# Antibody Fv design against a DUF1508 domain-containing protein

The target is a DUF1508 domain-containing protein from unclassified Candidatus Gracilibacteria.

Target sequence: MYKFRVSLSESKYYYFVLFSETGKVVLNSALYRTLQAVRKAMVSVKYNSSDDLKFEKIESNEKYFFTLKAGNDQIIGTSENYDSLKEVEEAIEGFKTNVGNSEVEENFSDKGWFCK

Starting Fv, numbered sequentially along each chain: VH: EVQLQQSGPELVQPGASVKISCKTSGYSSTSDYMHWVKQSHGKSLEWIGGIDADNGDTSYKQSFKDKATLTVDKSSSTAYMELNSLTSEDSAVYYCATDTFEYWGQGTLVTVSA VL: DILLTQSPAILSVSPGERVSFSCRASQSIQVFLHWFQQRINGSPRLLIEYASSLASGIPSRFSGSGSGTDFTLTINSVESEDIADYYCQQDYDDVYTFGSGTKLEIK

Computed backbone of the complex, before any changes:
Amino acid sequence: MYKFRVSLSESKYYYFVLFSETGKVVLNSALYRTLQAVRKAMVSVKYNSSDDLKFEKIESNEKYFFTLKAGNDQIIGTSENYDSLKEVEEAIEGFKTNVGNSEVEENFSDKGWFCK
Amino acid sequence: EVQLQQSGPELVQPGASVKISCKTSGYSSTSDYMHWVKQSHGKSLEWIGGIDADNGDTSYKQSFKDKATLTVDKSSSTAYMELNSLTSEDSAVYYCATDTFEYWGQGTLVTVSA
Amino acid sequence: DILLTQSPAILSVSPGERVSFSCRASQSIQVFLHWFQQRINGSPRLLIEYASSLASGIPSRFSGSGSGTDFTLTINSVESEDIADYYCQQDYDDVYTFGSGTKLEIK
Repeated sequence: MYKFRVSLSESKYYYFVLFSETGKVVLNSALYRTLQAVRKAMVSVKYNSSDDLKFEKIESNEKYFFTLKAGNDQIIGTSENYDSLKEVEEAIEGFKTNVGNSEVEENFSDKGWFCK
Repeated sequence: EVQLQQSGPELVQPGASVKISCKTSGYSSTSDYMHWVKQSHGKSLEWIGGIDADNGDTSYKQSFKDKATLTVDKSSSTAYMELNSLTSEDSAVYYCATDTFEYWGQGTLVTVSA
Repeated sequence: DILLTQSPAILSVSPGERVSFSCRASQSIQVFLHWFQQRINGSPRLLIEYASSLASGIPSRFSGSGSGTDFTLTINSVESEDIADYYCQQDYDDVYTFGSGTKLEIK
């Protein structure tokens, strides 16, 4: 089962990392200012993962990776690097197969202005 | 549990300004964003705008950009909305709501007398 | 601008009946549609997030469905406490548009 881990950076940006069932990183998110935005991004990952046109396969400097886009064509997240385009294609297929059953873990401490 | 306590009702004259407060207490989230929503009598809800309390960044619905000003006081955990140049069309209940709209203030009635 | 159209304006049903509320978006908003309840003199209350996810503390008689442009809120057995106005809201963009609302009445 794939798992999203939502974190809050020291600079107060929310982000998620999507992990495979073996704990390997599958997707690293963009940075978001609000909890609603990062939660919305995770919903967008699940929704848009069924659309091949939202994946972009990229080759740069002998490294291969993919990005996933939201409905507005902004990048939701970026994969790790792979050694070949075939591996990227396999990673995308594994992603599409597993992301629907993923869990969400929000892993951050309360340091906001609501603390009283 | 997060609680949002708004300032009391306002009766004001046309052309005046009003400043509504929304004090937050309790925690279930680290989000620092606050929304403001208008509801005219017998009508639907309209989003006015929101503010990121951490850095002060604001966003506004275009129709409210010259009407509303959102600010925060982090030391008192209070968000504010100022409405300027009031007309009878500004008579409404105004709500604050958290980032995910899970928690809402009780509403502040603003009545602009003719 | 994304418009949300709710129909009908008023639903009148007997206790225990199944009732459905319609919300249509002027363009695809994928699943970024939420439902709120507002009882008389009350603040809005979040019922459903992302078309179909039941919000915390909401009774299981409430459910949501739909994607794209057509969305439905359903109460499978209406109770007297469900007398309220019901609003859909989209957050597909940064404008957070609300629908016009549907009033639920009990005969």

All structures and outcomes here are computed predictions, and none has been confirmed by experiment.

1. Changing D to G at light-chain position 91 and Y to R at position 96, both in CDR-L3, is predicted to diminish binding. G91 keeps the backbone hydrogen bond to target K40 but loses the bond to Q36, while R96 bonds to Q36, which the tyrosine only grazed. Light-chain Q30 also loses its bond to target N48. This variant cannot separate the two effects, and the starting design remains the baseline.

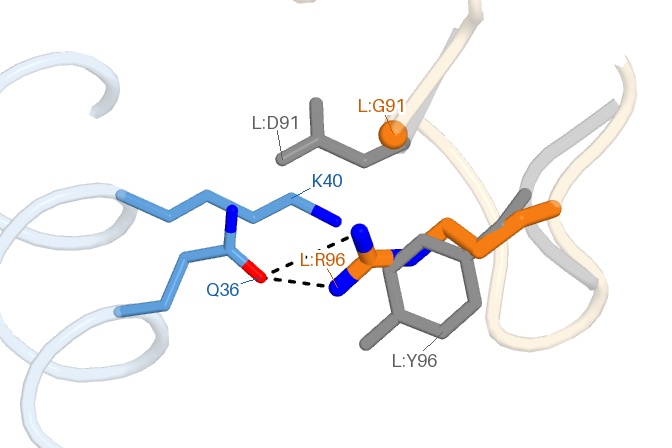
Light-chain D to G at 91 and Y to R at 96 beside target Q36 and K40, with old side chains gray, new ones orange and target residues blue. Here and below, any dashes link polar atoms that lie close in one sampled model; the description keeps to bonds found in a majority of the models.

2. With Y to L at heavy-chain position 33, in CDR-H1, the modelled interface deteriorates. The tyrosine rests against target T34, whereas leucine only brushes T34 and Q36. A broad ring probably covers this spot better than a shorter, branched side chain. Y33 stays.

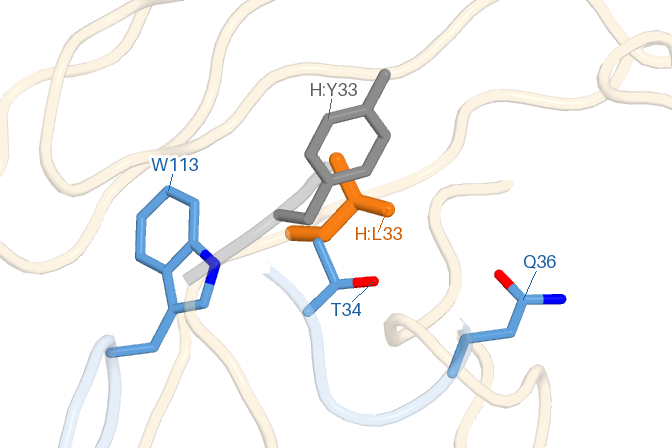
Heavy-chain Y to L at 33, with target T34, Q36 and W113.

3. Y to W at heavy-chain position 27, in CDR-H1, leaves predicted binding about the same. The tyrosine lies against target loop residues D110 and G112. Tryptophan still packs on D110 and adds a hydrogen bond to it but gives up G112, apparently an even trade. The baseline keeps Y27.

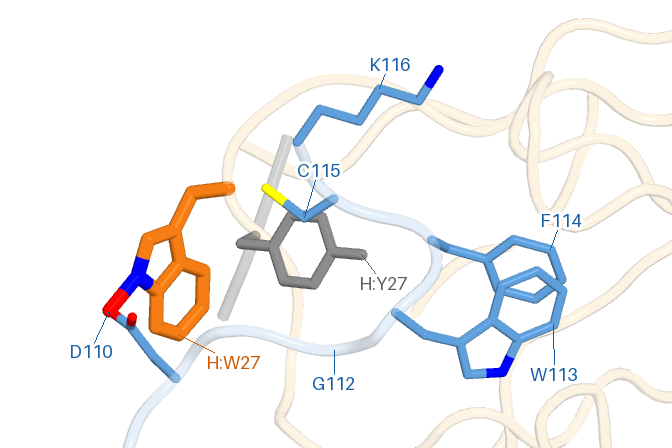
Heavy-chain Y to W at 27, with target D110, G112 and W113.

4. D to L at heavy-chain position 99, in CDR-H3, gives a predicted loss. The aspartate hydrogen-bonds to the backbone of target L35 and Q36, at the start of a helix, where exposed amide groups suit a carboxylate. Leucine packs on both residues but cannot make those bonds, a likely cause of the loss. The salt bridge from heavy-chain D52 to target R33 also disappears. D99 is retained.

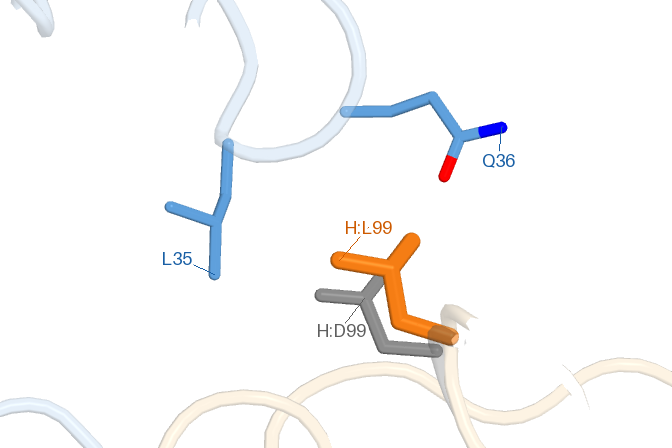
Heavy-chain D to L at 99 near target L35 and Q36, with the old binder laid onto the new pose.

5. Pairing D to Q at heavy-chain position 54 (CDR-H2) with D to Y at light-chain position 91 makes little predicted difference. The neutral glutamine gives up salt bridges to target K12 and R33. Y91 replaces the hydrogen bond to target Q36 with packing on Q36 and K40, and keeps the backbone bond to K40. The effects may be small or may cancel, and neither substitution is kept.

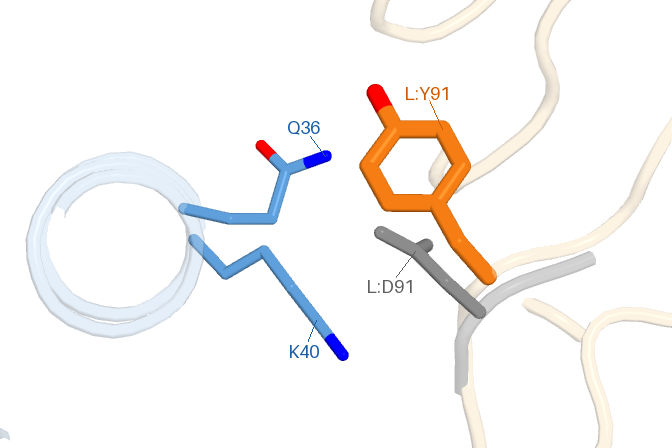
Light-chain D to Y at 91, with target Q36 and K40.

6. The variant with D to E at heavy-chain position 99 is expected to be a weaker binder. Glutamate still bonds to the target Q36 backbone, but exchanges the L35 backbone bond for one to T34. Heavy-chain Y33 and T100 lose their packing on target T34 and Q36, respectively. The charge is unchanged, so the extra length seems to be the problem. The baseline stands.

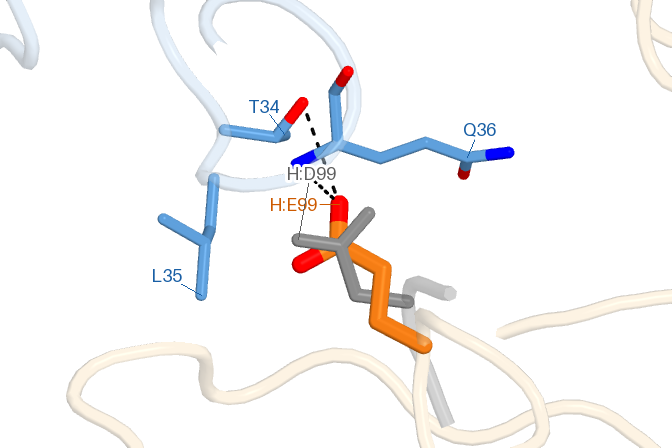
Heavy-chain D to E at 99, with target T34, L35 and Q36.

7. Y to I at light-chain position 50, in CDR-L2, is predicted to diminish binding. The tyrosine lies across K40 and V43 on the target helix, while isoleucine reaches only V43. A flat ring can cover the hydrocarbon stem of a lysine, which the compact isoleucine appears unable to do from here. Y50 stays.

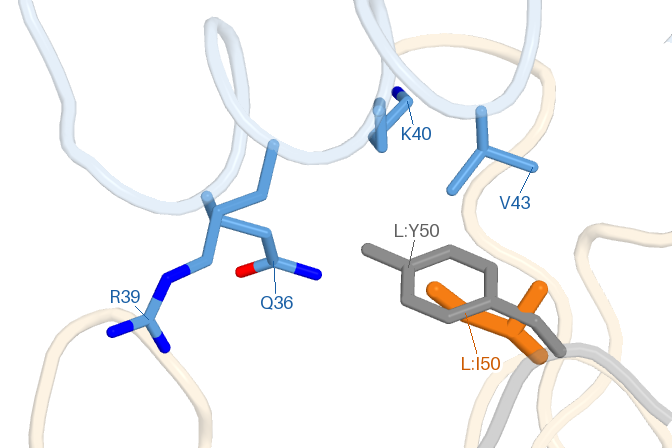
Light-chain Y to I at 50, with target Q36, R39, K40 and V43.

8. S to K at heavy-chain position 29, in CDR-H1, is predicted to boost binding. The serine hardly reaches target L35 and D110. Lysine packs along E106, F108 and D110, hydrogen-bonds to the F108 backbone and forms a salt bridge with D110. A long, positive side chain plausibly suits this acidic stretch, even though light-chain Q30 loses its bond to target N48. This variant becomes the baseline.

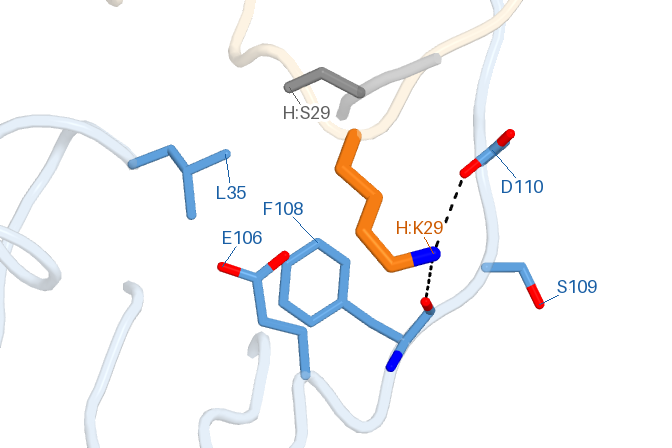
Heavy-chain S to K at 29, with target E106, F108 and D110.

9. Combining Y to F at heavy-chain position 27 with D to R at heavy-chain position 99 brings a large predicted loss. In the baseline, Y27 packs on target D110, K111 and G112, and D99 bonds to the L35 and Q36 backbone. The variant cannot be placed reliably, so its contacts are unknown. A long cation should fit poorly against backbone amides, but the missing hydroxyl at 27 may also matter. Both are discarded.

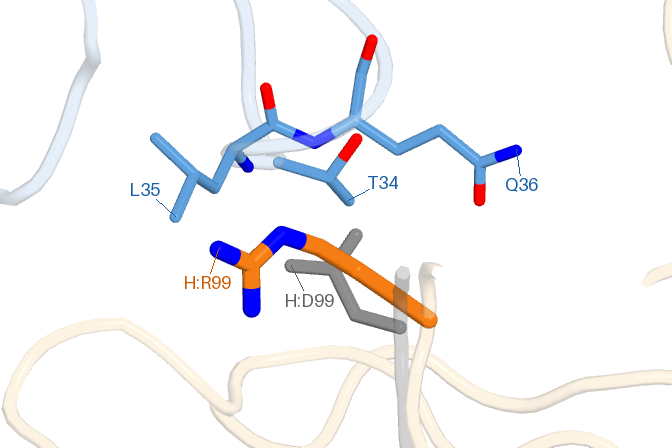
Heavy-chain D to R at 99 near target T34, L35 and Q36, with the variant laid onto the earlier design's pose.

10. On its own, D to G at light-chain position 91 leaves predicted binding essentially unchanged. The backbone bond to target K40 survives, and as the aspartate's bond to Q36 goes, light-chain Y96 and the heavy-chain D99 backbone bond to Q36 instead. This suggests that the arginine at 96 contributed to the loss in variant 1, although the baseline has since changed. D91 remains.

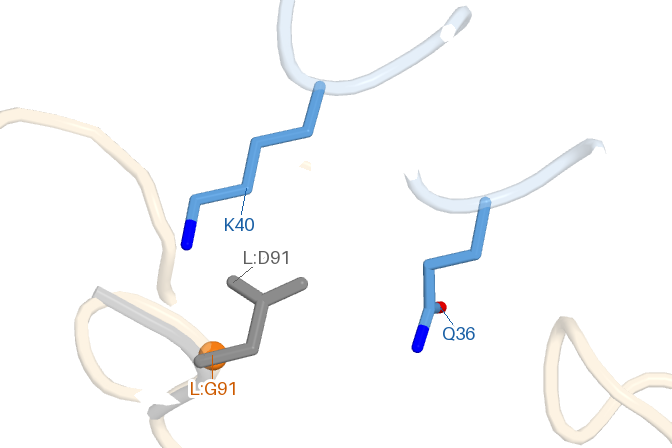
Light-chain D to G at 91, with target Q36 and K40.

11. With Y to L at light-chain position 50, the modelled interface deteriorates sharply. Like isoleucine, leucine keeps target V43 and loses K40. The binder also shifts on the target, with heavy-chain Y27 leaving K111 and G112 and heavy-chain K29 leaving E106. The ring again appears important, though the local contacts do not explain why leucine is so costly. The baseline is unchanged.

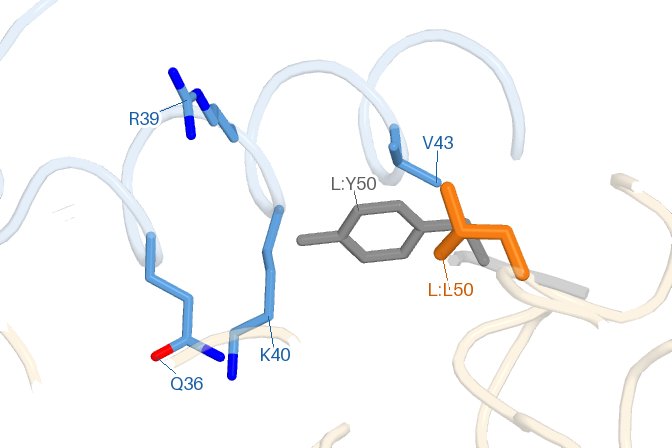
Light-chain Y to L at 50, with target Q36, R39, K40 and V43.

12. Y to W at light-chain position 50 yields a predicted gain. Tryptophan keeps the tyrosine's contacts with target K40 and V43 and extends to Q36 and R39. The wider ring probably covers more of the helix face and its long side chains. Light-chain D91 also gains a salt bridge with K40, and heavy-chain S31 meets target T34. W50 joins K29 in the baseline.

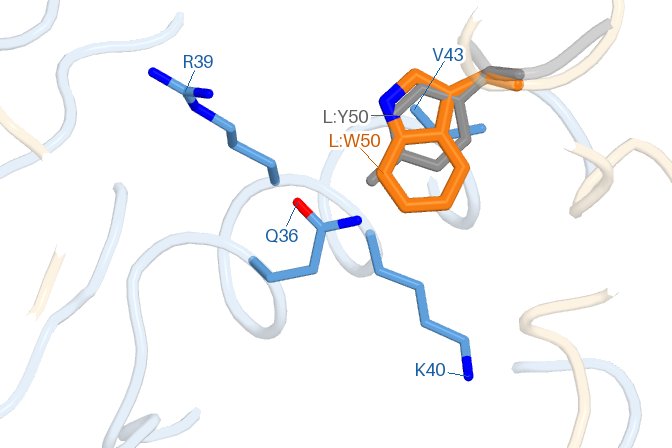
Light-chain Y to W at 50, with target Q36, R39, K40 and V43.

13. On this baseline, D to E at heavy-chain position 99 is predicted to diminish binding. As in variant 6, glutamate trades the target L35 backbone bond for a bond to T34, and heavy-chain Y33 loses its packing on T34. Heavy-chain D54 also loses its salt bridge to target K12. The repeat supports a need for aspartate's shorter reach, and D99 stays.

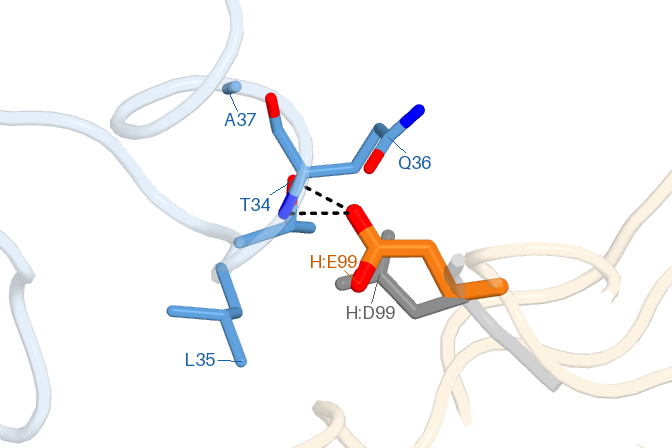
Heavy-chain D to E at 99, with target T34, L35, Q36 and A37.

14. V to N at light-chain position 31, in CDR-L1, is expected to make a weaker binder. Valine packs on target Y47, while asparagine only skims Y47 and V43. Target K40 also loses its salt bridge with light-chain D91 and its bond to the light-chain Y92 backbone. A polar amide is probably a poorer partner for the Y47 ring. V31 is retained.

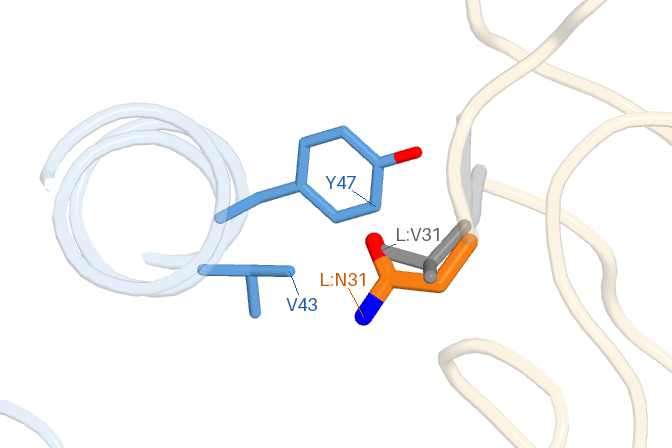
Light-chain V to N at 31, with target V43 and Y47.

15. Y to W at heavy-chain position 33 has no clear effect on the modelled interface. Both rings pack on target T34, and the larger one finds no new partner. Together with variant 2, this suggests that a ring helps here but extra size does not. The baseline keeps Y33.

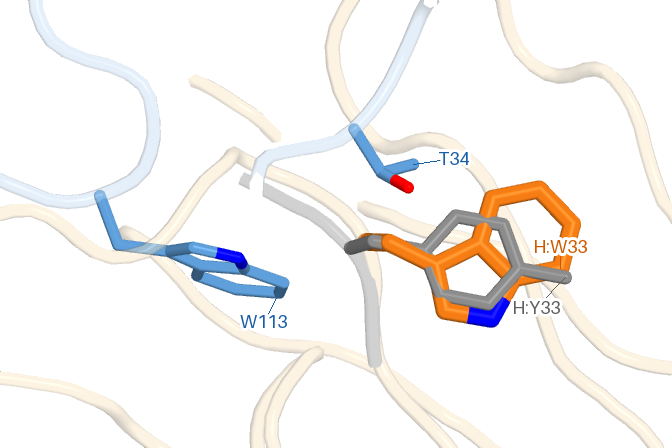
Heavy-chain Y to W at 33, with target T34 and W113.

16. With F to W at heavy-chain position 101 (CDR-H3) and F to I at light-chain position 32 (CDR-L1), the modelled interface improves. F101 has no stable target contact, and W101 only grazes Q36. I32 keeps target K40 and V43 but gives up S44. Elsewhere, light-chain E49 gains a salt bridge with target R39, light-chain Q30 bonds to N48 again, and heavy-chain T30 meets W113, while heavy-chain K29 loses its bond to the F108 backbone. The gain may be indirect and cannot be assigned to either substitution. Both are kept.

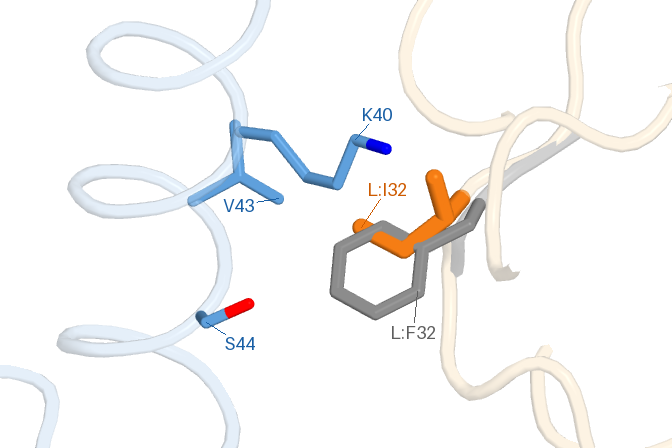
Light-chain F to I at 32, with target K40, V43 and S44.

Variant 16 is the best design overall, with a confidently modelled interface and a large predicted gain over the start. It carries heavy-chain K29 and W101 and light-chain I32 and W50.

Final Fv: VH: EVQLQQSGPELVQPGASVKISCKTSGYSKTSDYMHWVKQSHGKSLEWIGGIDADNGDTSYKQSFKDKATLTVDKSSSTAYMELNSLTSEDSAVYYCATDTWEYWGQGTLVTVSA VL: DILLTQSPAILSVSPGERVSFSCRASQSIQVILHWFQQRINGSPRLLIEWASSLASGIPSRFSGSGSGTDFTLTINSVESEDIADYYCQQDYDDVYTFGSGTKLEIK

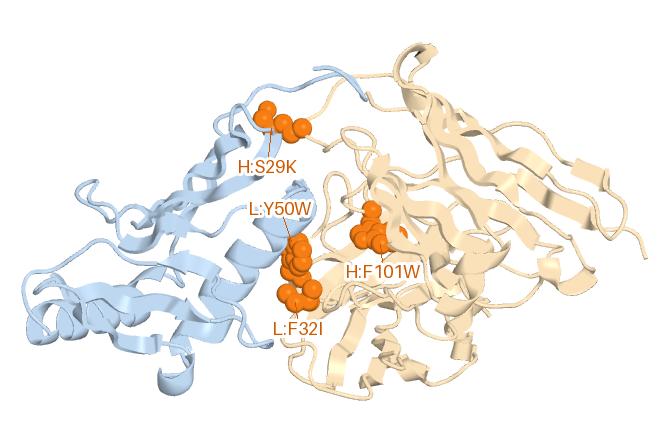
The whole final complex, with the target pale blue, the binder pale orange and side chains that differ from the start as orange spheres.

Along the target helix, the predictions favor a broad aromatic at light-chain 50, preferably tryptophan, to cover Q36, R39, K40 and V43, and nonpolar valine at light-chain 31 against Y47. At the start of that helix, they favor aspartate at heavy-chain 99 for the L35 and Q36 backbone, and tyrosine or tryptophan at heavy-chain 33 against T34. The acidic stretch around E106 and D110 suits lysine at heavy-chain 29, with either tyrosine or tryptophan at heavy-chain 27.

Heavy-chain W101 and light-chain I32 are supported only as a pair, while light-chain 91, which bonds to K40 through its backbone, appears tolerant. Heavy-chain CDR and framework residues also surround target W113 and F114, though the variants do not establish how much this contributes. The predictions argue against leucine or isoleucine in place of the ring at light-chain 50, leucine at heavy-chain 33, asparagine at light-chain 31, and a longer or nonpolar side chain at heavy-chain 99.